# Designing a helical minibinder against a pancrustacean C2 domain protein

The target was a C2 domain-containing protein from Pancrustacea, the group comprising crustaceans and insects, and the sequence used may be just one domain of it.

Target sequence: MDQHHHPGEVQLQVCYDKQAHILYVIVKRARNLRTYQGIPPDPLIKVYLLPGRVMGNQRQTRYFSKTCDPEWNTTMVYENVSPEELSTRYLEVTAWNYDVYNRNHSLGGVLLNLADPSVVDEEAHWYPLQDNPMLQASLNSHDSGIS

The site lay mostly on the target's strands. Cys15, Ile22, Tyr24, Ile26 and Val77 offered nonpolar surface, Asn73 and Thr75 offered hydrogen bonds, and around them stood the charges of Asp17, Lys28, Arg29, Arg59, Glu71 and Glu79.

The starting binder had 66 residues and met this site with its first two helices.

Starting sequence: NETKEERDDRLNRLLRRLMRKAKALEEASGGGFRAEFEALSMEVSSLPSDEGIPKVEALIAKREAA

This is the structural model for those sequences.
Amino acid sequence: MDQHHHPGEVQLQVCYDKQAHILYVIVKRARNLRTYQGIPPDPLIKVYLLPGRVMGNQRQTRYFSKTCDPEWNTTMVYENVSPEELSTRYLEVTAWNYDVYNRNHSLGGVLLNLADPSVVDEEAHWYPLQDNPMLQASLNSHDSGIS
Amino acid sequence: NETKEERDDRLNRLLRRLMRKAKALEEASGGGFRAEFEALSMEVSSLPSDEGIPKVEALIAKREAA
């Protein structure tokens, strides 16, 4: 079995303060991020609270230089997220290789359903990065024959 | 003998406690803290946890005294 190109994993902790209507997304670290021709990436994480690809829903970490195992430990905050709204929202979490020539390359991503109690459980979880997380989430929903 | 991971987790819990207290005070006064929180989180995440934790603890103590 050929397993030379795995996108790696990201560790996230999603906490929800139901009383204050505050969603916290802790981007802790990543591991085994993809190299390019043996060169480790300059990784950063971008988060979107979906639906809505607007500036107010985007958060971004700093990047680190030349590492496959970055540790950001960055907390991102979304206010005014009611429990009803939370159950209709998704987190898109993507990793990128920062490029000084503005050609950032995807290192994969994951789409998390915020209605899922195993996601919003205040525990740190490792998530496999996928090369097309939006397409994978769509295919999984469609292919599972939901019924 | 707390590990780095345990210190990072403690830092993150302190940040959430700070946000909750700041939010409660600002609801009484009609203001918001989110932009200041995110700037603080980015600042302390670029520090070693043993430098970031005392900074967040001081901010919590200041708000508890108010």

All the structures and binding effects described here were predicted by computation, and none was measured. A script chose the mutations, and each variant was built from and compared with the template, meaning the best design up to that point.

1. The first variant changed three residues in the binder's first helix: Asp9 to Arg, Arg16 to Gly and Arg20 to Asp. Asp9 had formed a salt bridge with target Lys28, Arg16 had rested on target Cys15 and Tyr24, and Arg20 had bonded to target Asp17 and Gln19. The combination was predicted to weaken binding greatly, and no reliable pose emerged. Two charge reversals probably turned attraction into repulsion, while glycine removed packing and tends to loosen helices, but the blame could not be divided.

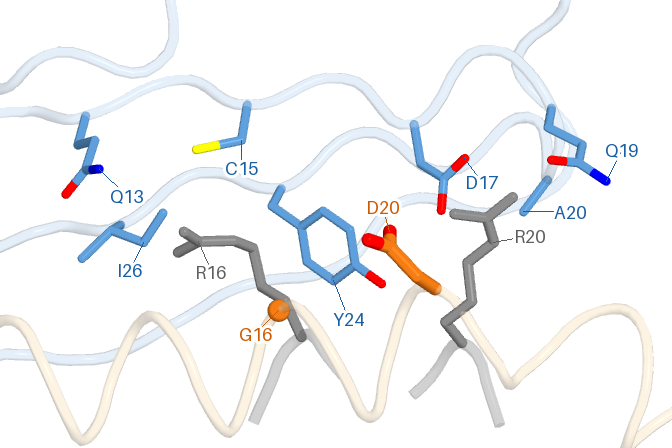
Arg20 to Asp and Arg16 to Gly, laid onto the template's pose near target Cys15, Asp17, Gln19 and Tyr24, with old side chains gray, new ones orange and target residues blue. Each close-up shows one of several predicted models, with close polar atoms joined by dashes; the text goes by what most predictions agree on, which may be fewer bonds.

2. Arg34 to Trp altered the binder's second helix, where the arginine had lain against target Val77 and Glu79, close to the like charge of target Arg59. This variant was far inferior by the score and could not be placed with confidence. Any relief of repulsion was perhaps outweighed by putting a rigid, bulky ring where a flexible cation had neighbored an acid.

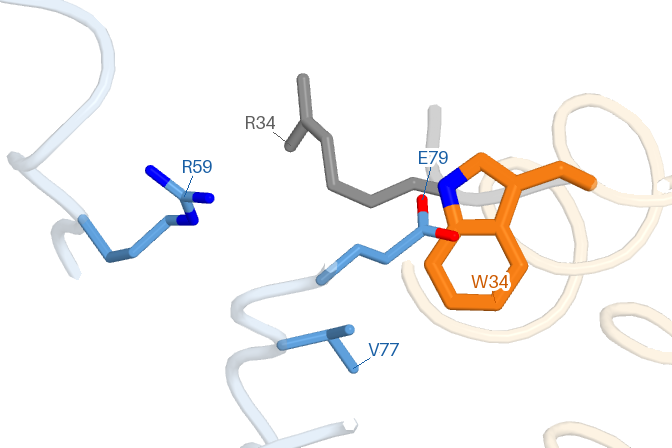
Arg34 to Trp, laid onto the template's pose beside target Arg59, Val77 and Glu79.

3. Next came binder Arg16 to Ile on its own, replacing the side chain that lay across target Cys15 and Tyr24. A large weakening of binding was predicted, and the pose became uncertain. Isoleucine is hydrophobic, but it is short and branches beside the backbone, so it may have been unable to follow the surface as arginine's long stem had.

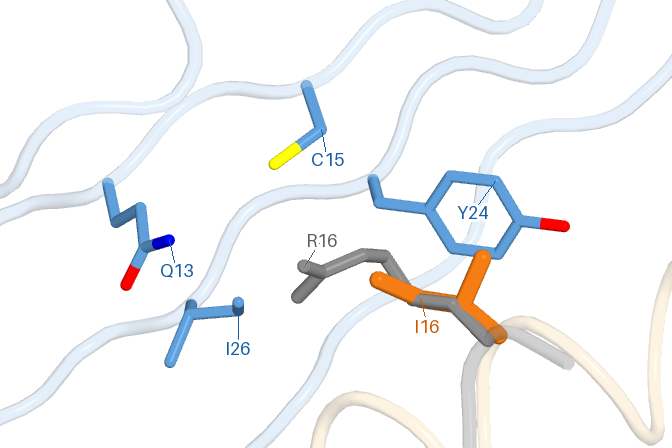
Arg16 to Ile, with target Gln13, Cys15, Tyr24 and Ile26.

4. Lys23 to Val, late in the binder's first helix, replaced a residue that touched target Ile22 and formed a salt bridge with target Glu79. The mutation was predicted to strengthen binding greatly, and the variant became the template. Valine kept the Ile22 contact without the salt bridge. Binder Met19 moved from target Ile22 to Val77, and binder Arg20 reached target Ala20. A compact nonpolar group probably suited Ile22 better and let the helix settle.

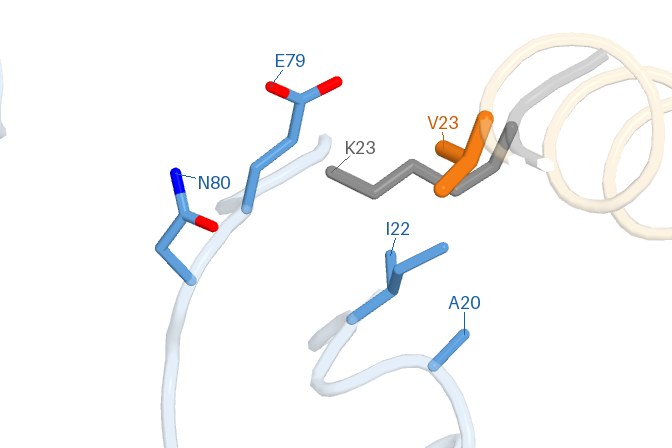
Lys23 to Val, with target Ala20, Ile22, Glu79 and Asn80.

5. One helical turn earlier, binder Arg20 to His was tried. The arginine had packed against target Asp17 and Ala20, paired its charge with Asp17 and hydrogen-bonded to target Gln19. By the score the result was much inferior, and it had no dependable pose. Histidine, shorter and mostly neutral, probably could supply neither the reach nor the charge.

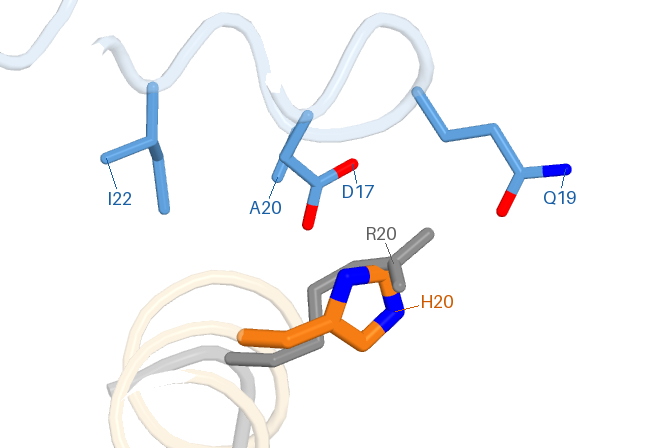
Arg20 to His, with target Asp17, Gln19, Ala20 and Ile22.

6. Ser41 to Val, in the binder's second helix, removed a hydroxyl that had hydrogen-bonded to the backbone of target Thr75. This was predicted to weaken binding. Valine packed against target Thr75 and Val77, while the first helix traded several contacts, losing a backbone hydrogen bond from binder Arg16 to target Tyr24. A branched, wholly nonpolar side chain may have fitted poorly against the strand's polar backbone.

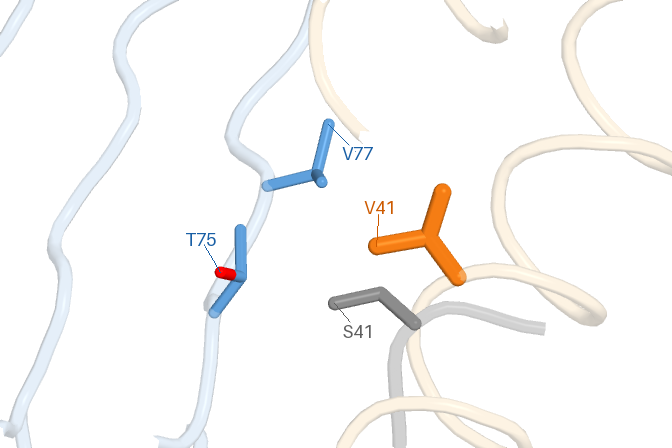
Ser41 to Val beside target Thr75 and Val77, with the old binder laid onto the new pose.

7. Binder Glu38 to Leu changed a second-helix residue with three roles: a salt bridge to target Arg59, packing against target Met76 and a hydrogen bond to the backbone of target Val77. The variant proved far inferior by the score, with no trustworthy placement. Leucine could make neither polar interaction, which likely cost this helix an anchor.

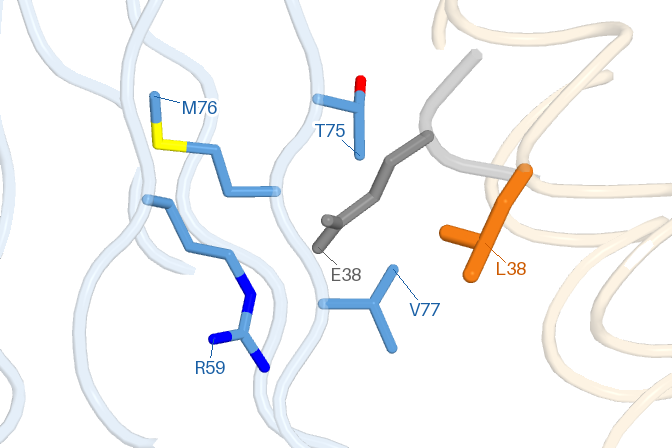
Glu38 to Leu, laid onto the template's pose near target Arg59, Met76 and Val77.

8. Its neighbor was changed next, binder Phe37 to Ala, where the ring had covered target Thr75 and Val77. Binding was predicted to weaken sharply. Alanine made no lasting contact, and binder Met19 lost its hold on target Val77 and Glu79. A few contacts appeared elsewhere, but they apparently could not replace the nonpolar surface that the ring had buried.

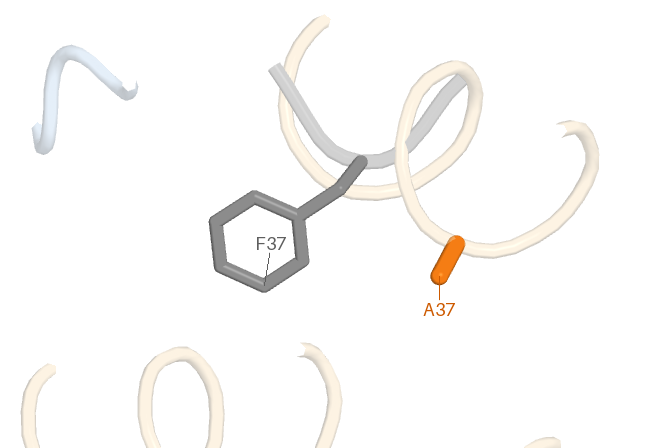
Phe37 to Ala, with the old binder laid onto the new pose and no target residue near enough to draw.

9. Three binder mutations came together here: Leu11 to Glu, Arg16 to Met and Ser45 to Ala. Leu11 had only grazed target Asn73. Arg16 had lain on target Cys15 and Tyr24, with a backbone hydrogen bond to the latter. Ser45, in the second helix, had touched target Asn73 and bonded to the backbone of target Trp72. The variant was superior by the score and became the template.

The pose shifted. Glu11 had no steady partner, Met16 kept the arginine's contacts and added target Ile26, and Ala45 now met target Arg59 and Met76, with a backbone hydrogen bond to target Thr74. Binder Arg34 left the vicinity of target Arg59 and paired with target Glu79, which binder Phe37 and Glu38 also approached. The new seating may have been the benefit, but this variant could not assign credit to any one mutation.

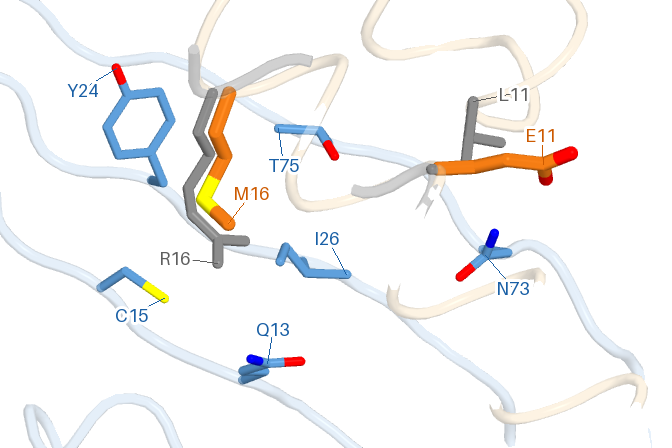
Arg16 to Met and Leu11 to Glu, with target Cys15, Tyr24, Ile26 and Asn73.

10. Binder Ala45 to Ser restored the original residue at a position that now faced target Arg59 and Met76. It was predicted to strengthen binding and was carried into the template. Serine kept that packing and hydrogen-bonded to the backbone of target Val77. Binder Ser41 gained a hydrogen bond to target Glu79, though binder Arg34 lost its salt bridge there, and binder Met19 returned to target Tyr24. A small hydroxyl seemed well suited to reaching the strand's backbone without crowding it.

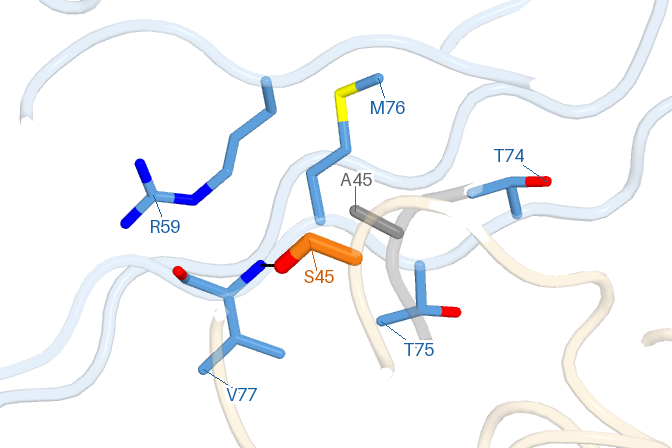
Ala45 to Ser, with target Arg59, Thr74, Met76 and Val77.

11. This variant combined binder Met19 to Trp, Val44 to Tyr and Ser45 to Ile. Met19 had sat against target Tyr24 and Val77, Val44 had brushed target Thr74, Thr75 and Val77, and Ser45 had held the Val77 backbone. The prediction was for much weaker binding, and no convincing pose was found. Three larger side chains may have overfilled the interface while removing the serine's hydrogen bond, though none was tested alone.

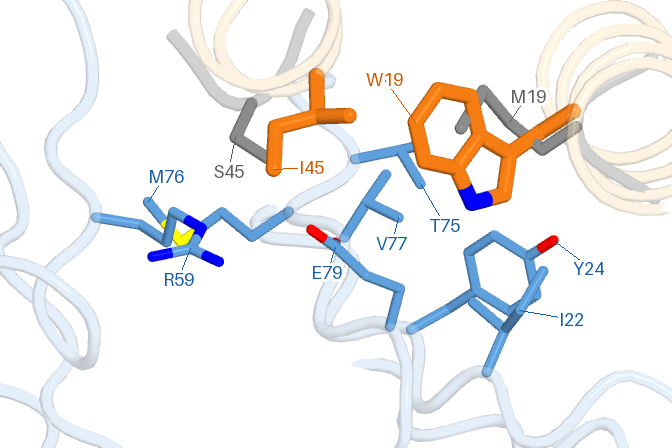
Ser45 to Ile and Met19 to Trp, laid onto the template's pose near target Tyr24, Arg59, Met76 and Val77.

12. Ser49 to Thr lay at the start of the binder's third helix, where the serine had hydrogen-bonded to the backbone of target Asn73 and to target Thr75. Predicted binding was essentially unchanged, and the template stayed. Threonine reproduced all of these bonds, presumably because it retained the hydroxyl.

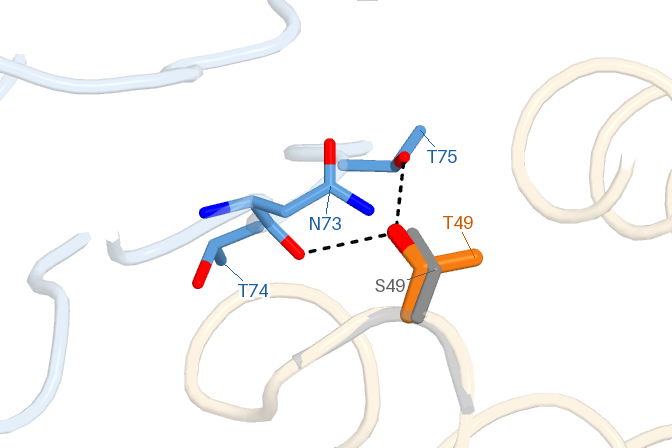
Ser49 to Thr, with target Asn73, Thr74 and Thr75.

13. Binder Ser41 to Gln revisited a position whose hydroxyl now bonded to target Glu79. The variant was level with the template by the score and was not kept. Glutamine packed against target Val77 and Glu79 instead, and binder Arg34 regained its salt bridge to Glu79. In this pose, a longer, flexible polar residue seemed an even trade.

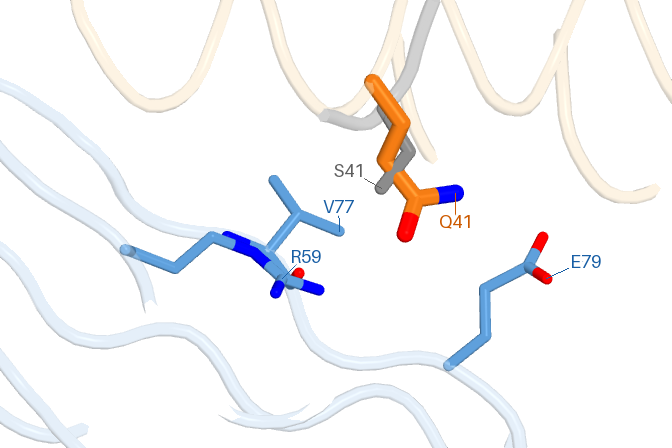
Ser41 to Gln, with target Arg59, Val77 and Glu79.

14. Pro48 to Glu changed the loop after the binder's second helix, where proline had leaned on target Arg62. Little change in binding was predicted, so proline remained. The glutamate only skimmed target Trp72, Asn73 and Thr74, and binder Glu51 lost its salt bridge to Arg62. This edge of the site apparently contributed little.

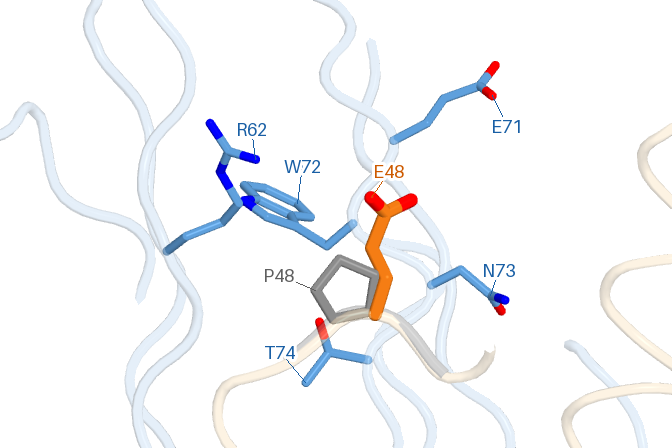
Pro48 to Glu, with target Arg62, Trp72, Asn73 and Thr74.

15. Binder Met16 to Arg put back the starting residue where methionine had spanned target Cys15, Tyr24 and Ile26. The two were comparable by the score, and methionine stayed. Arginine lost only the Ile26 contact, suggesting that either long, flexible side chain would serve. This variant differed from the template of variant 4 only by binder Glu11, which pointed to that mutation as the source of the gain in variant 9. Its contacts did not explain why.

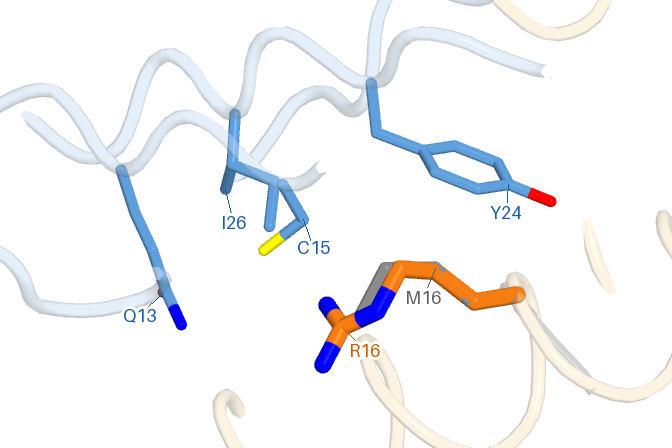
Met16 to Arg, with target Gln13, Cys15, Tyr24 and Ile26.

16. Glu51 to Gly, in the binder's third helix, removed the salt bridge partner of target Arg62. Binding was predicted to hold about steady, and the template was retained. Glycine made no persistent contact, so this peripheral charge pair was probably worth little, as is common for pairs exposed to water.

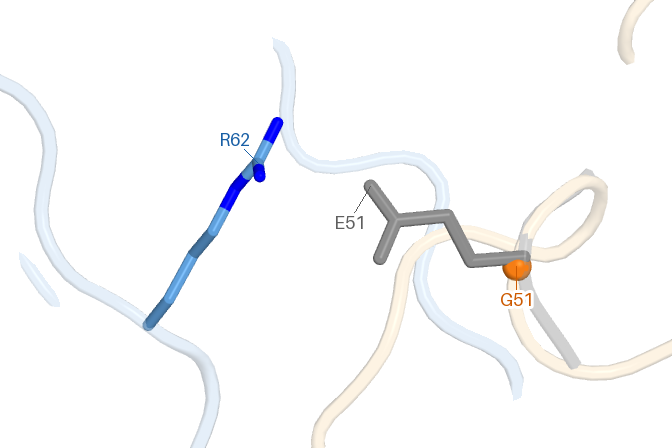
Glu51 to Gly, with target Arg62.

17. Ser46 to Arg, at the end of the binder's second helix, replaced a residue only loosely near target Gln60, Thr61, Arg62 and Thr74. It was neither superior nor inferior by the score and was set aside. Arginine was just as loosely engaged, probably pointing toward solvent.

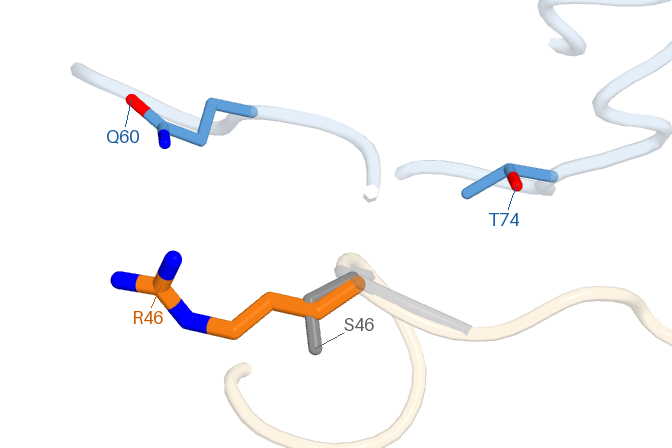
Ser46 to Arg, with target Gln60 and Thr74.

18. Binder Ser46 to Leu placed a nonpolar group at that same lightly touching position. Predicted binding hardly moved, and serine was kept. Leucine did pack against target Gln60 and Thr61, but covering this polar rim seemed to bring no reward.

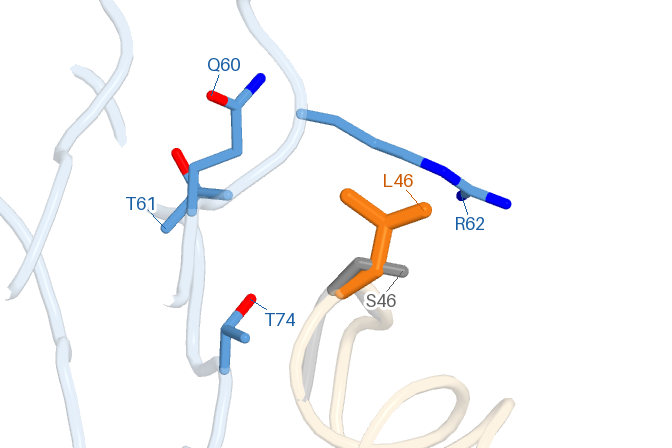
Ser46 to Leu, with target Gln60, Thr61, Arg62 and Thr74.

The best design overall was variant 10, which carried Leu11 to Glu, Arg16 to Met and Lys23 to Val. It was predicted to bind far more strongly than the starting design, with a confidently modelled interface.

Final sequence: NETKEERDDRENRLLMRLMRKAVALEEASGGGFRAEFEALSMEVSSLPSDEGIPKVEALIAKREAA

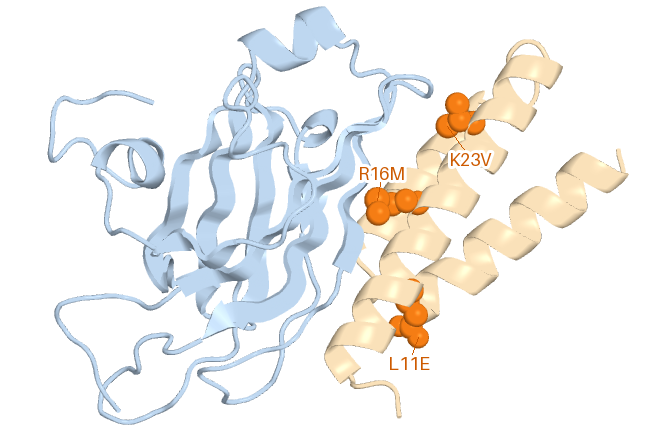
The final complex, with the target pale blue, the binder pale orange and the side chains that differ from the start as orange spheres.

What did this target want from a binder? Along the first helix, the predictions favored a long, flexible residue at binder position 16 over target Cys15 and Tyr24, a compact valine at 23 against target Ile22, and arginine at 20 facing target Asp17 and Gln19. They also favored glutamate at 11, for reasons that remained unclear. Binder Met19 covered target Tyr24 and Val77, and binder Lys4, Glu5 and Asp9 paired with target Glu71, Arg29 and Lys28, although none of these was tested alone.

Farther along the binder, the predictions favored serine at 45 to reach the backbone of target Val77, and accepted serine or threonine at 49 against target Asn73 and Thr75, and serine or glutamine at 41. Arg34, Phe37 and Glu38 each resisted the one replacement tried, though only before the pose shifted. Positions 46, 48 and 51 tolerated change without gain. The predictions argued against branched nonpolar residues at 16 and 41, against reversing matched charges or enlarging several interface residues at once, and against trading a polar anchor on the target's strands for hydrophobic bulk.